Mutating an antibody Fv against a Bacteroidales protein

The target is a carboxypeptidase-like regulatory domain-containing protein from Bacteroidales.

Target sequence: MKKLAVILIATILAANVVSARNDDKKEAKSSNTSSMVKTIKGVVVDKTTGEGLAGASVMVNDKVIYTDFEGNFSVKLSEPKAKIRVGLISYSTTELEINKNLNELKVELDAVE

Starting Fv, with each chain numbered sequentially: VH: QVQLQESGAELVRPGASVKLSCKASGYTFTNYFMNWVKQRPGQGLEWIGNIFPYDGDTNYNQKFKDKATLTVDKSSNTAYIQLSSPTSEDSAVYYCTRNEITSAYWGQGTTLTVSA VL: DIQLTQSPALMSASPGEKVTMTCSASSSISYVYWYQQKPRSSPKPWIYLTSKLASGVPARFSGSGSGTSYSLTISSMEAEDAATYYCQQRYLYPLTFGGGTKLELK

Co-folded model of the target and the binder:
Amino acid sequence: MKKLAVILIATILAANVVSARNDDKKEAKSSNTSSMVKTIKGVVVDKTTGEGLAGASVMVNDKVIYTDFEGNFSVKLSEPKAKIRVGLISYSTTELEINKNLNELKVELDAVE
Amino acid sequence: QVQLQESGAELVRPGASVKLSCKASGYTFTNYFMNWVKQRPGQGLEWIGNIFPYDGDTNYNQKFKDKATLTVDKSSNTAYIQLSSPTSEDSAVYYCTRNEITSAYWGQGTTLTVSA
Amino acid sequence: DIQLTQSPALMSASPGEKVTMTCSASSSISYVYWYQQKPRSSPKPWIYLTSKLASGVPARFSGSGSGTSYSLTISSMEAEDAATYYCQQRYLYPLTFGGGTKLELK
């Protein structure tokens, strides 16, 4: 129940961005080029416990989203590569490079003292 | 409840193009990639590709790029796979699937038989 | 492409035996998914995120691994566990499955 509600909220945000741009196009294209926006999904977890980390920030190209109750996130990538920065209070920030070939990934955060 | 209902079994002659369907219900069709998976009799699973129904964005396994074409009809919540110039190598069960980080939903599969 | 190699391709176990099968990736990945498939049925989600059991999966199943090496373990074989098990990676496109491990009841 609550998982579906969180997923819908994240999907709505992504859909709103995509929807606004797609509504400007009158002609549907049956096939898209490799330069199109790609969706990358992931989960942020505590490296020691493996538990999903809710409310972690995921920054991609100066835009920030937050992980859901289970630590899940979804980002869109319009360029071939980007750096993402993932952070949460009481955890070390992690940076990693993502690209259009990625589909799903796990980001592990180390707790700090 | 998420359901993926696939079209019925097909028997085709070599070379006769065929289009298989997957009707989705129980979720917002346009918000999730639809994947297609091939399984030949007694063999393993091969991912063919996926499509994002909102804008038609596709990702193909290079092995299937010249064989399969993925499309959707948003008004009927239906995804399609079209197989060009079928051969006996294309005789298989074809599954549509919707992936989540914590699960997956699978159609019941469509058996395609390409007769000699 | 990331190749997943499952070992062994075929194995047998008697009721009560511990079963372990492996899934090796050609390069490092974040996690694997496992599926159980019985004849004339679609694959069923079995283990996700390497180690978490899907709904309805008996507690005798477990998954582990990291990097390039992953495994599925049954602590005590039961007749209903006879099936083919597939691993899947969803880290990089193209998504890939292992070749499967067929587990038979001895």

No affinity experiments back this account; all structures and binding outcomes are computed predictions.

We begin with heavy I101P, replacing a CDR-H3 isoleucine that packs against target E104. When it enters the starting Fv, our initial working design, predicted binding weakens. The model cannot place this design confidently, but proline may constrain the loop while offering less packing surface.

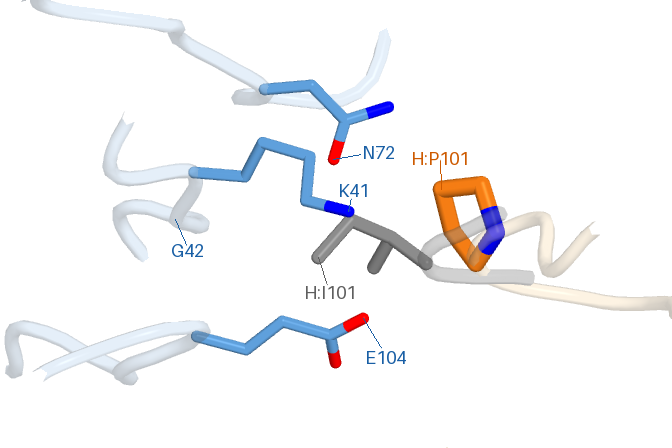
Heavy I101P overlaid on the earlier pose near target K41, G42, N72 and E104, with the old side chain gray, the new one orange and target residues blue. Here and below, any dashes link polar atoms that lie close in one sampled model; only those that persist from model to model count as bonds in the text.

Light Y93L changes a CDR-L3 tyrosine that pairs backbones with target N101, rests on L102 and N103, and hydrogen bonds to N103. The prediction: essentially no change in binding, so tyrosine stays. In a shifted pose, leucine keeps only the N103 packing, and light S30 loses contacts with target L105 and K106. The contacts don't explain why these losses cost so little.

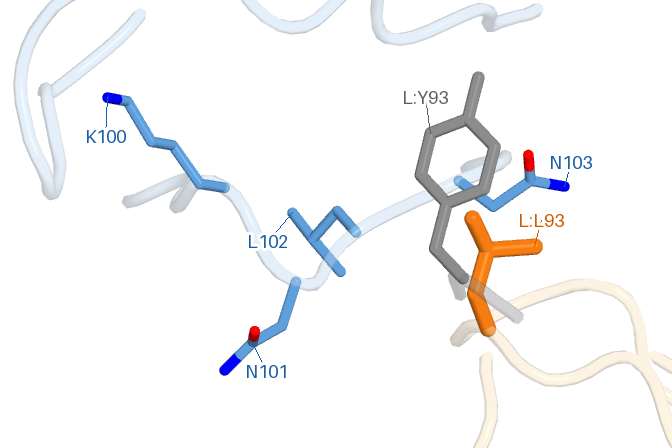
Light Y93L beside target K100, N101, L102 and N103.

Next is light Y33D, at a CDR-L1 tyrosine that hydrogen bonds to target E104. Here computed binding worsens sharply, and no reliable pose emerges. Aspartate is probably too short to replace the hydroxyl, and it brings negative charge toward a glutamate.

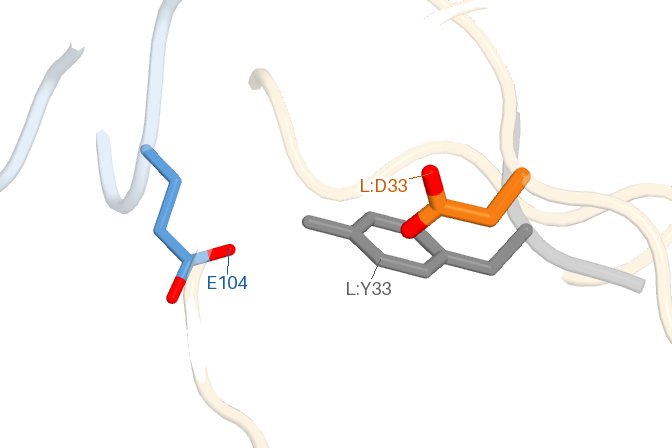
Light Y33D with target E104.

Heavy I101S puts serine in place of the isoleucine lying against target E104. The model suggests this leaves the Fv binding less tightly. Its placement is uncertain, though a small polar side chain would plausibly give up useful nonpolar contact.

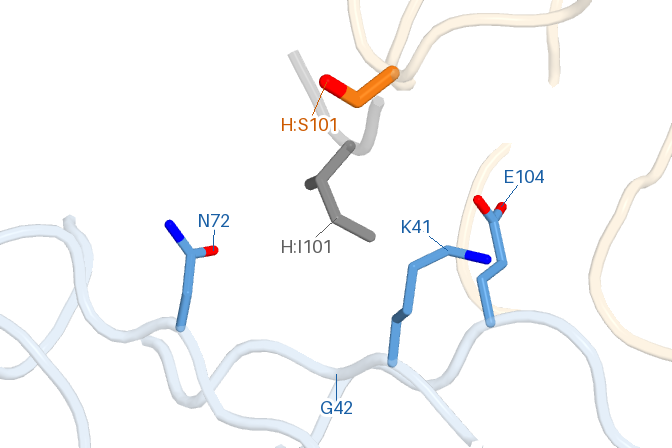
Heavy I101S near target K41, G42, N72 and E104.

Light L49G removes a CDR-L2 side chain that only grazes target V43. What it does to predicted binding is weaken it greatly, leaving no trustworthy pose. So faint a contact doesn't explain the drop. The leucine may support neighboring loops, or glycine may make its own loop too flexible.

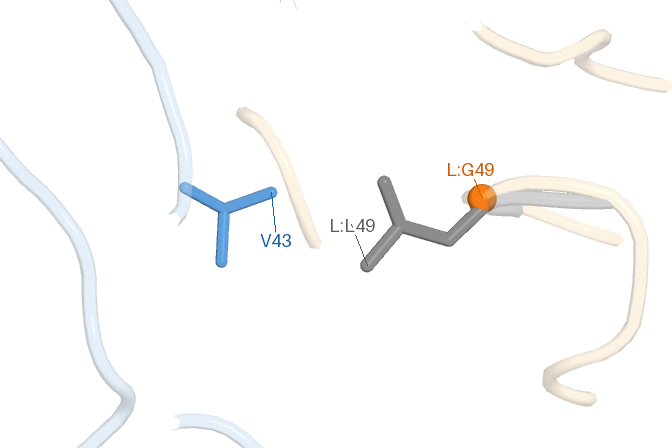
Light L49G overlaid on the earlier pose beside target V43.

Light Y33N swaps the tyrosine bonded to target E104 for a neutral amide. Against the working design, the predicted advantage lies heavily with tyrosine, and the mutant's pose is unresolved. Since asparagine and aspartate both fare badly, charge alone is an unlikely explanation. The position seems to need tyrosine's reach or its ring.

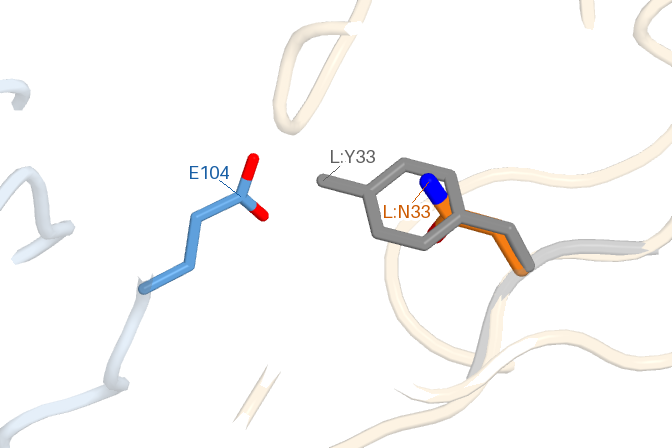
Light Y33N overlaid on the earlier pose beside target E104.

Light R90F replaces a CDR-L3 arginine that forms a salt bridge with target E104, packs against it, and makes backbone hydrogen bonds to both N103 and E104. With phenylalanine introduced, modelled binding is much weaker. There is no dependable pose to inspect, but the ring offers bulk with no charge to complement the glutamate.

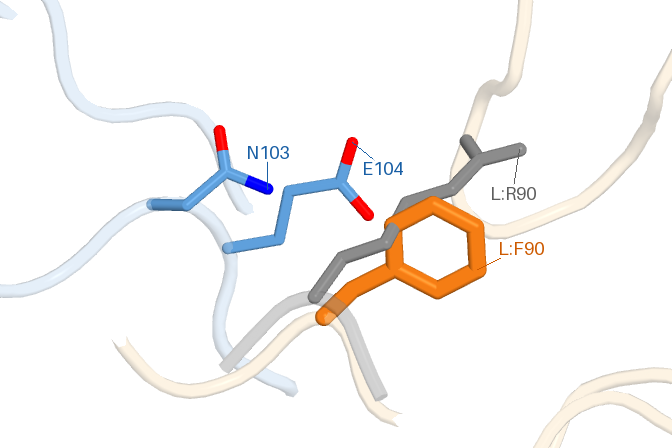
Light R90F with target N103 and E104.

Heavy D57E lengthens by one carbon a CDR-H2 aspartate that forms a salt bridge with target K38. The result: a much better predicted binder, which becomes the working design. Glutamate packs along target K38 and T39 and hydrogen bonds to both the side chain and backbone of T39. The pose shifts, bringing heavy F33 against T39 while light S30 leaves L105. The extra reach probably lets the same acidic group engage this target strand more fully, outweighing the original salt bridge.

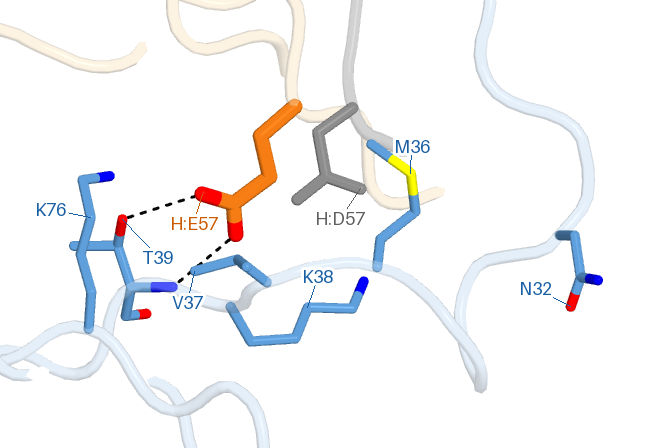
Heavy D57E among target N32, M36, V37, K38, T39 and K76.

Heavy I101M now changes an isoleucine that, in the updated working design, packs on target K41, G42, V43 and E104. This time computed binding holds about level, and isoleucine is retained. Methionine keeps all but the K41 contact, and a shift brings light Y33 against E104. Its flexible nonpolar chain can apparently cover much the same patch.

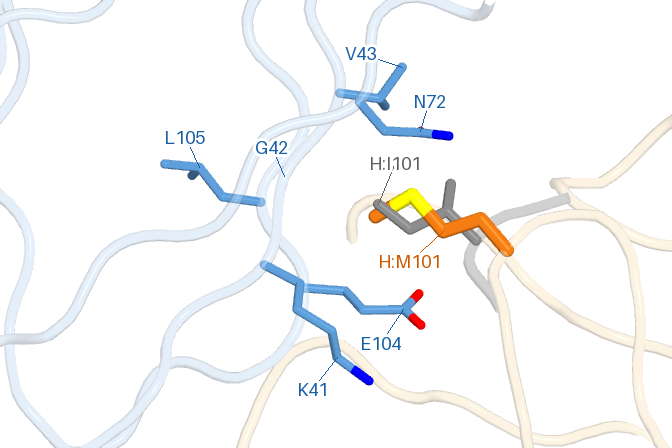
Heavy I101M near target K41, G42, V43, N72, E104 and L105.

Heavy N59L replaces a CDR-H2 asparagine that hydrogen bonds to target K38. The Fv is expected to bind far less tightly as a result. Leucine hardly reaches K38, and as the pose moves, heavy E57 loses its K38 packing and its hydrogen bonds to T39. Packing gained by heavy I101 on target N72 and light S30 on L105 does not compensate. The amide likely helps hold this whole polar cluster in position, which a similarly sized hydrocarbon cannot do.

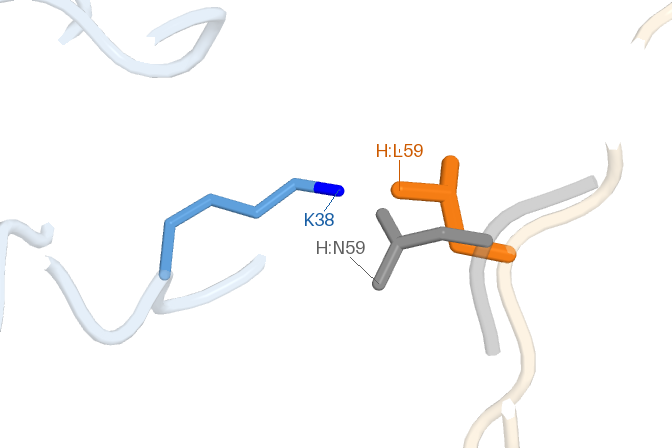
Heavy N59L beside target K38, with the old binder overlaid on the new pose.

Light Y93R returns to the tyrosine that contacts the target loop from N101 to N103. Its effect is to strengthen predicted binding, and it joins heavy D57E in the working design. Arginine keeps the N101 backbone pairing and N103 packing, and hydrogen bonds to the backbones of target T39, K100 and L102. The pose also adjusts so that the backbone of heavy N99 bonds to target K41. Leucine's earlier tie suggests the ring is dispensable, while arginine's long reach and multiple donors seem to suit exposed backbone carbonyls.

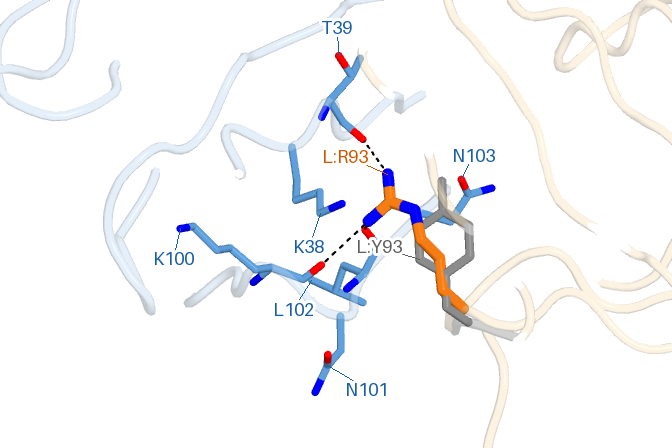
Light Y93R among target K38, T39, K100, N101, L102 and N103.

Heavy F52K alters a CDR-H2 phenylalanine with no consistent target contact. In the computed comparison, the advantage goes to the working design. The lysine lands near target K76, and in the shifted pose light R90 loses its salt bridge to E104, although light R93 gains a hydrogen bond to N103. Repulsion between the lysines is a plausible cause.

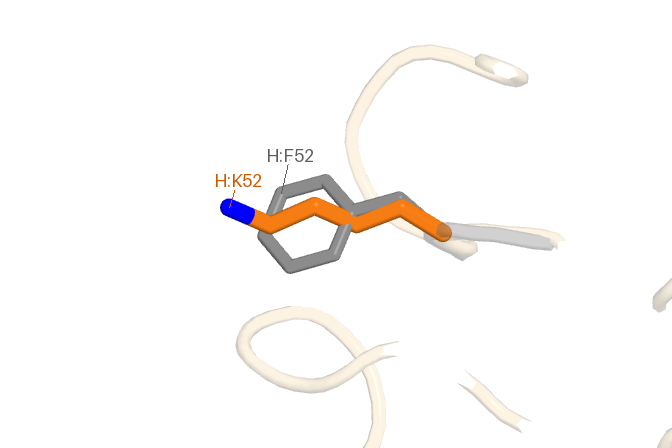
Heavy F52K with the old binder overlaid on the new pose and no target residue near enough to draw.

Heavy N31D adds negative charge at a CDR-H1 position that has no stable contact with the target. When it is introduced, predicted binding weakens. The aspartate merely brushes target K2, and the contacts offer no clear reason for the loss.

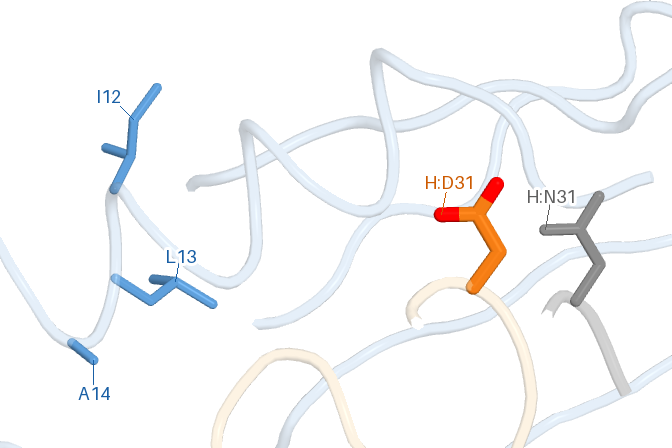
Heavy N31D with target I12, L13 and A14.

Heavy I101P comes up again, now on a background carrying heavy D57E + light Y93R, where isoleucine covers target K41, G42, V43 and E104. The forecast: a much worse binder. Proline retains only E104. The pose moves and the bond from heavy N99 to target K41 disappears, though heavy F33 now packs on that lysine. The rigid ring probably cannot spread across the patch, consistent with its earlier result.

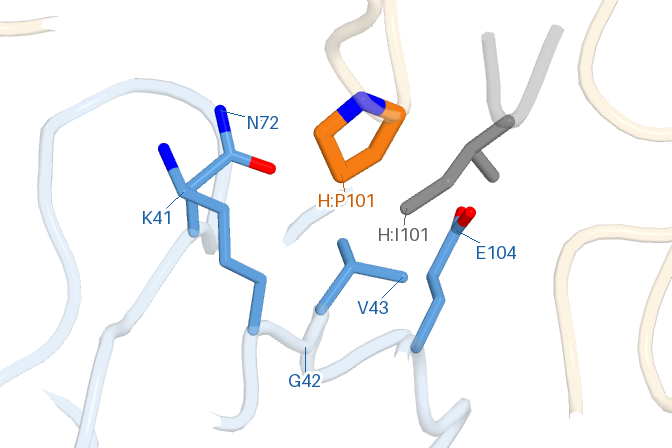
Heavy I101P near target K41, G42, V43, N72 and E104.

Light R90E reverses the charge of the arginine that grips target E104 and bonds through its backbone to N103 and E104. In this case modelled binding worsens greatly. The backbone bonds and packing survive, but two glutamates now sit close together. Light Y33 loses its bond to E104 and light Y31 its packing on L105, while light R93 picks up a bond to N103. Taken with the phenylalanine result, this suggests that positive charge matters here and backbone pairing cannot make up for it.

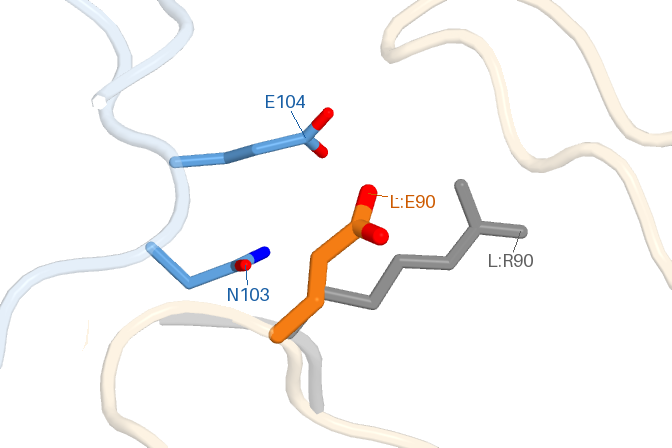
Light R90E with target N103 and E104.

Heavy I101L exchanges the isoleucine on target K41, G42, V43 and E104 for its isomer. The prediction is that it binds far less tightly. Leucine keeps E104 but trades the other contacts for N72, and the shifted pose loses both the heavy N99 bond to K41 and light Y31's packing on L105. Shape appears to count as much as hydrophobicity: methionine may flex to fit, whereas leucine branches in a less suitable place.

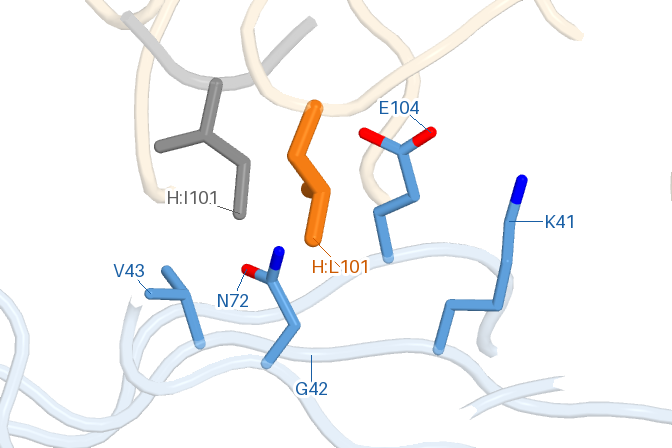
Heavy I101L near target K41, G42, V43, N72, E104 and surrounding binder residues.

The best design overall carries heavy D57E + light Y93R. It is predicted to bind far better than the starting Fv, with a confidently modelled interface.

Final sequence: VH: QVQLQESGAELVRPGASVKLSCKASGYTFTNYFMNWVKQRPGQGLEWIGNIFPYDGETNYNQKFKDKATLTVDKSSNTAYIQLSSPTSEDSAVYYCTRNEITSAYWGQGTTLTVSA VL: DIQLTQSPALMSASPGEKVTMTCSASSSISYVYWYQQKPRSSPKPWIYLTSKLASGVPARFSGSGSGTSYSLTISSMEAEDAATYYCQQRYLRPLTFGGGTKLELK

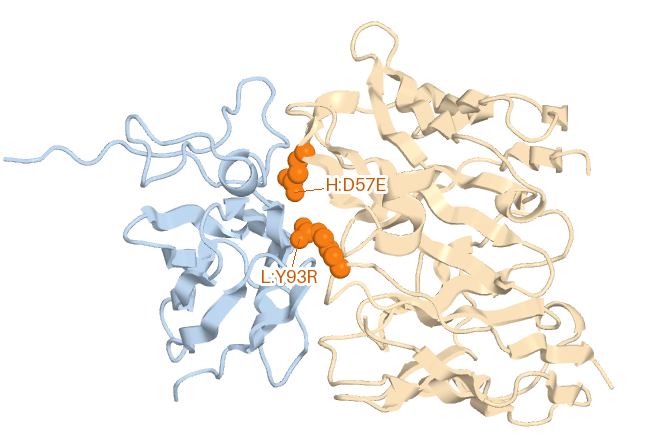
The whole final complex, with the target pale blue, the binder pale orange and the side chains changed from the start as orange spheres.

The predictions favor a binder that surrounds target E104, with a positive arginine at light 90 and tyrosine hydrogen bonds from light 31 and 33. Alongside, CDR-L3 pairs its backbone with target N101, N103 and E104, and light 93 does best with arginine donating hydrogen bonds to the target backbone.

On the heavy chain, they favor the longer acid at 57, which engages target K38 and T39 and, like heavy D55, forms a salt bridge with K76 in the final model. Heavy 59 needs a hydrogen-bonding partner for K38, and heavy 101 a nonpolar side chain that fits the patch around G42 and V43, either isoleucine or methionine.

They disfavor short polar residues at light 33, loss of positive charge at light 90, leucine at heavy 59, lysine near target K76, and proline, serine or leucine at heavy 101. Positions with little visible contact also call for care, since glycine at light 49 and aspartate at heavy 31 both lower predicted binding.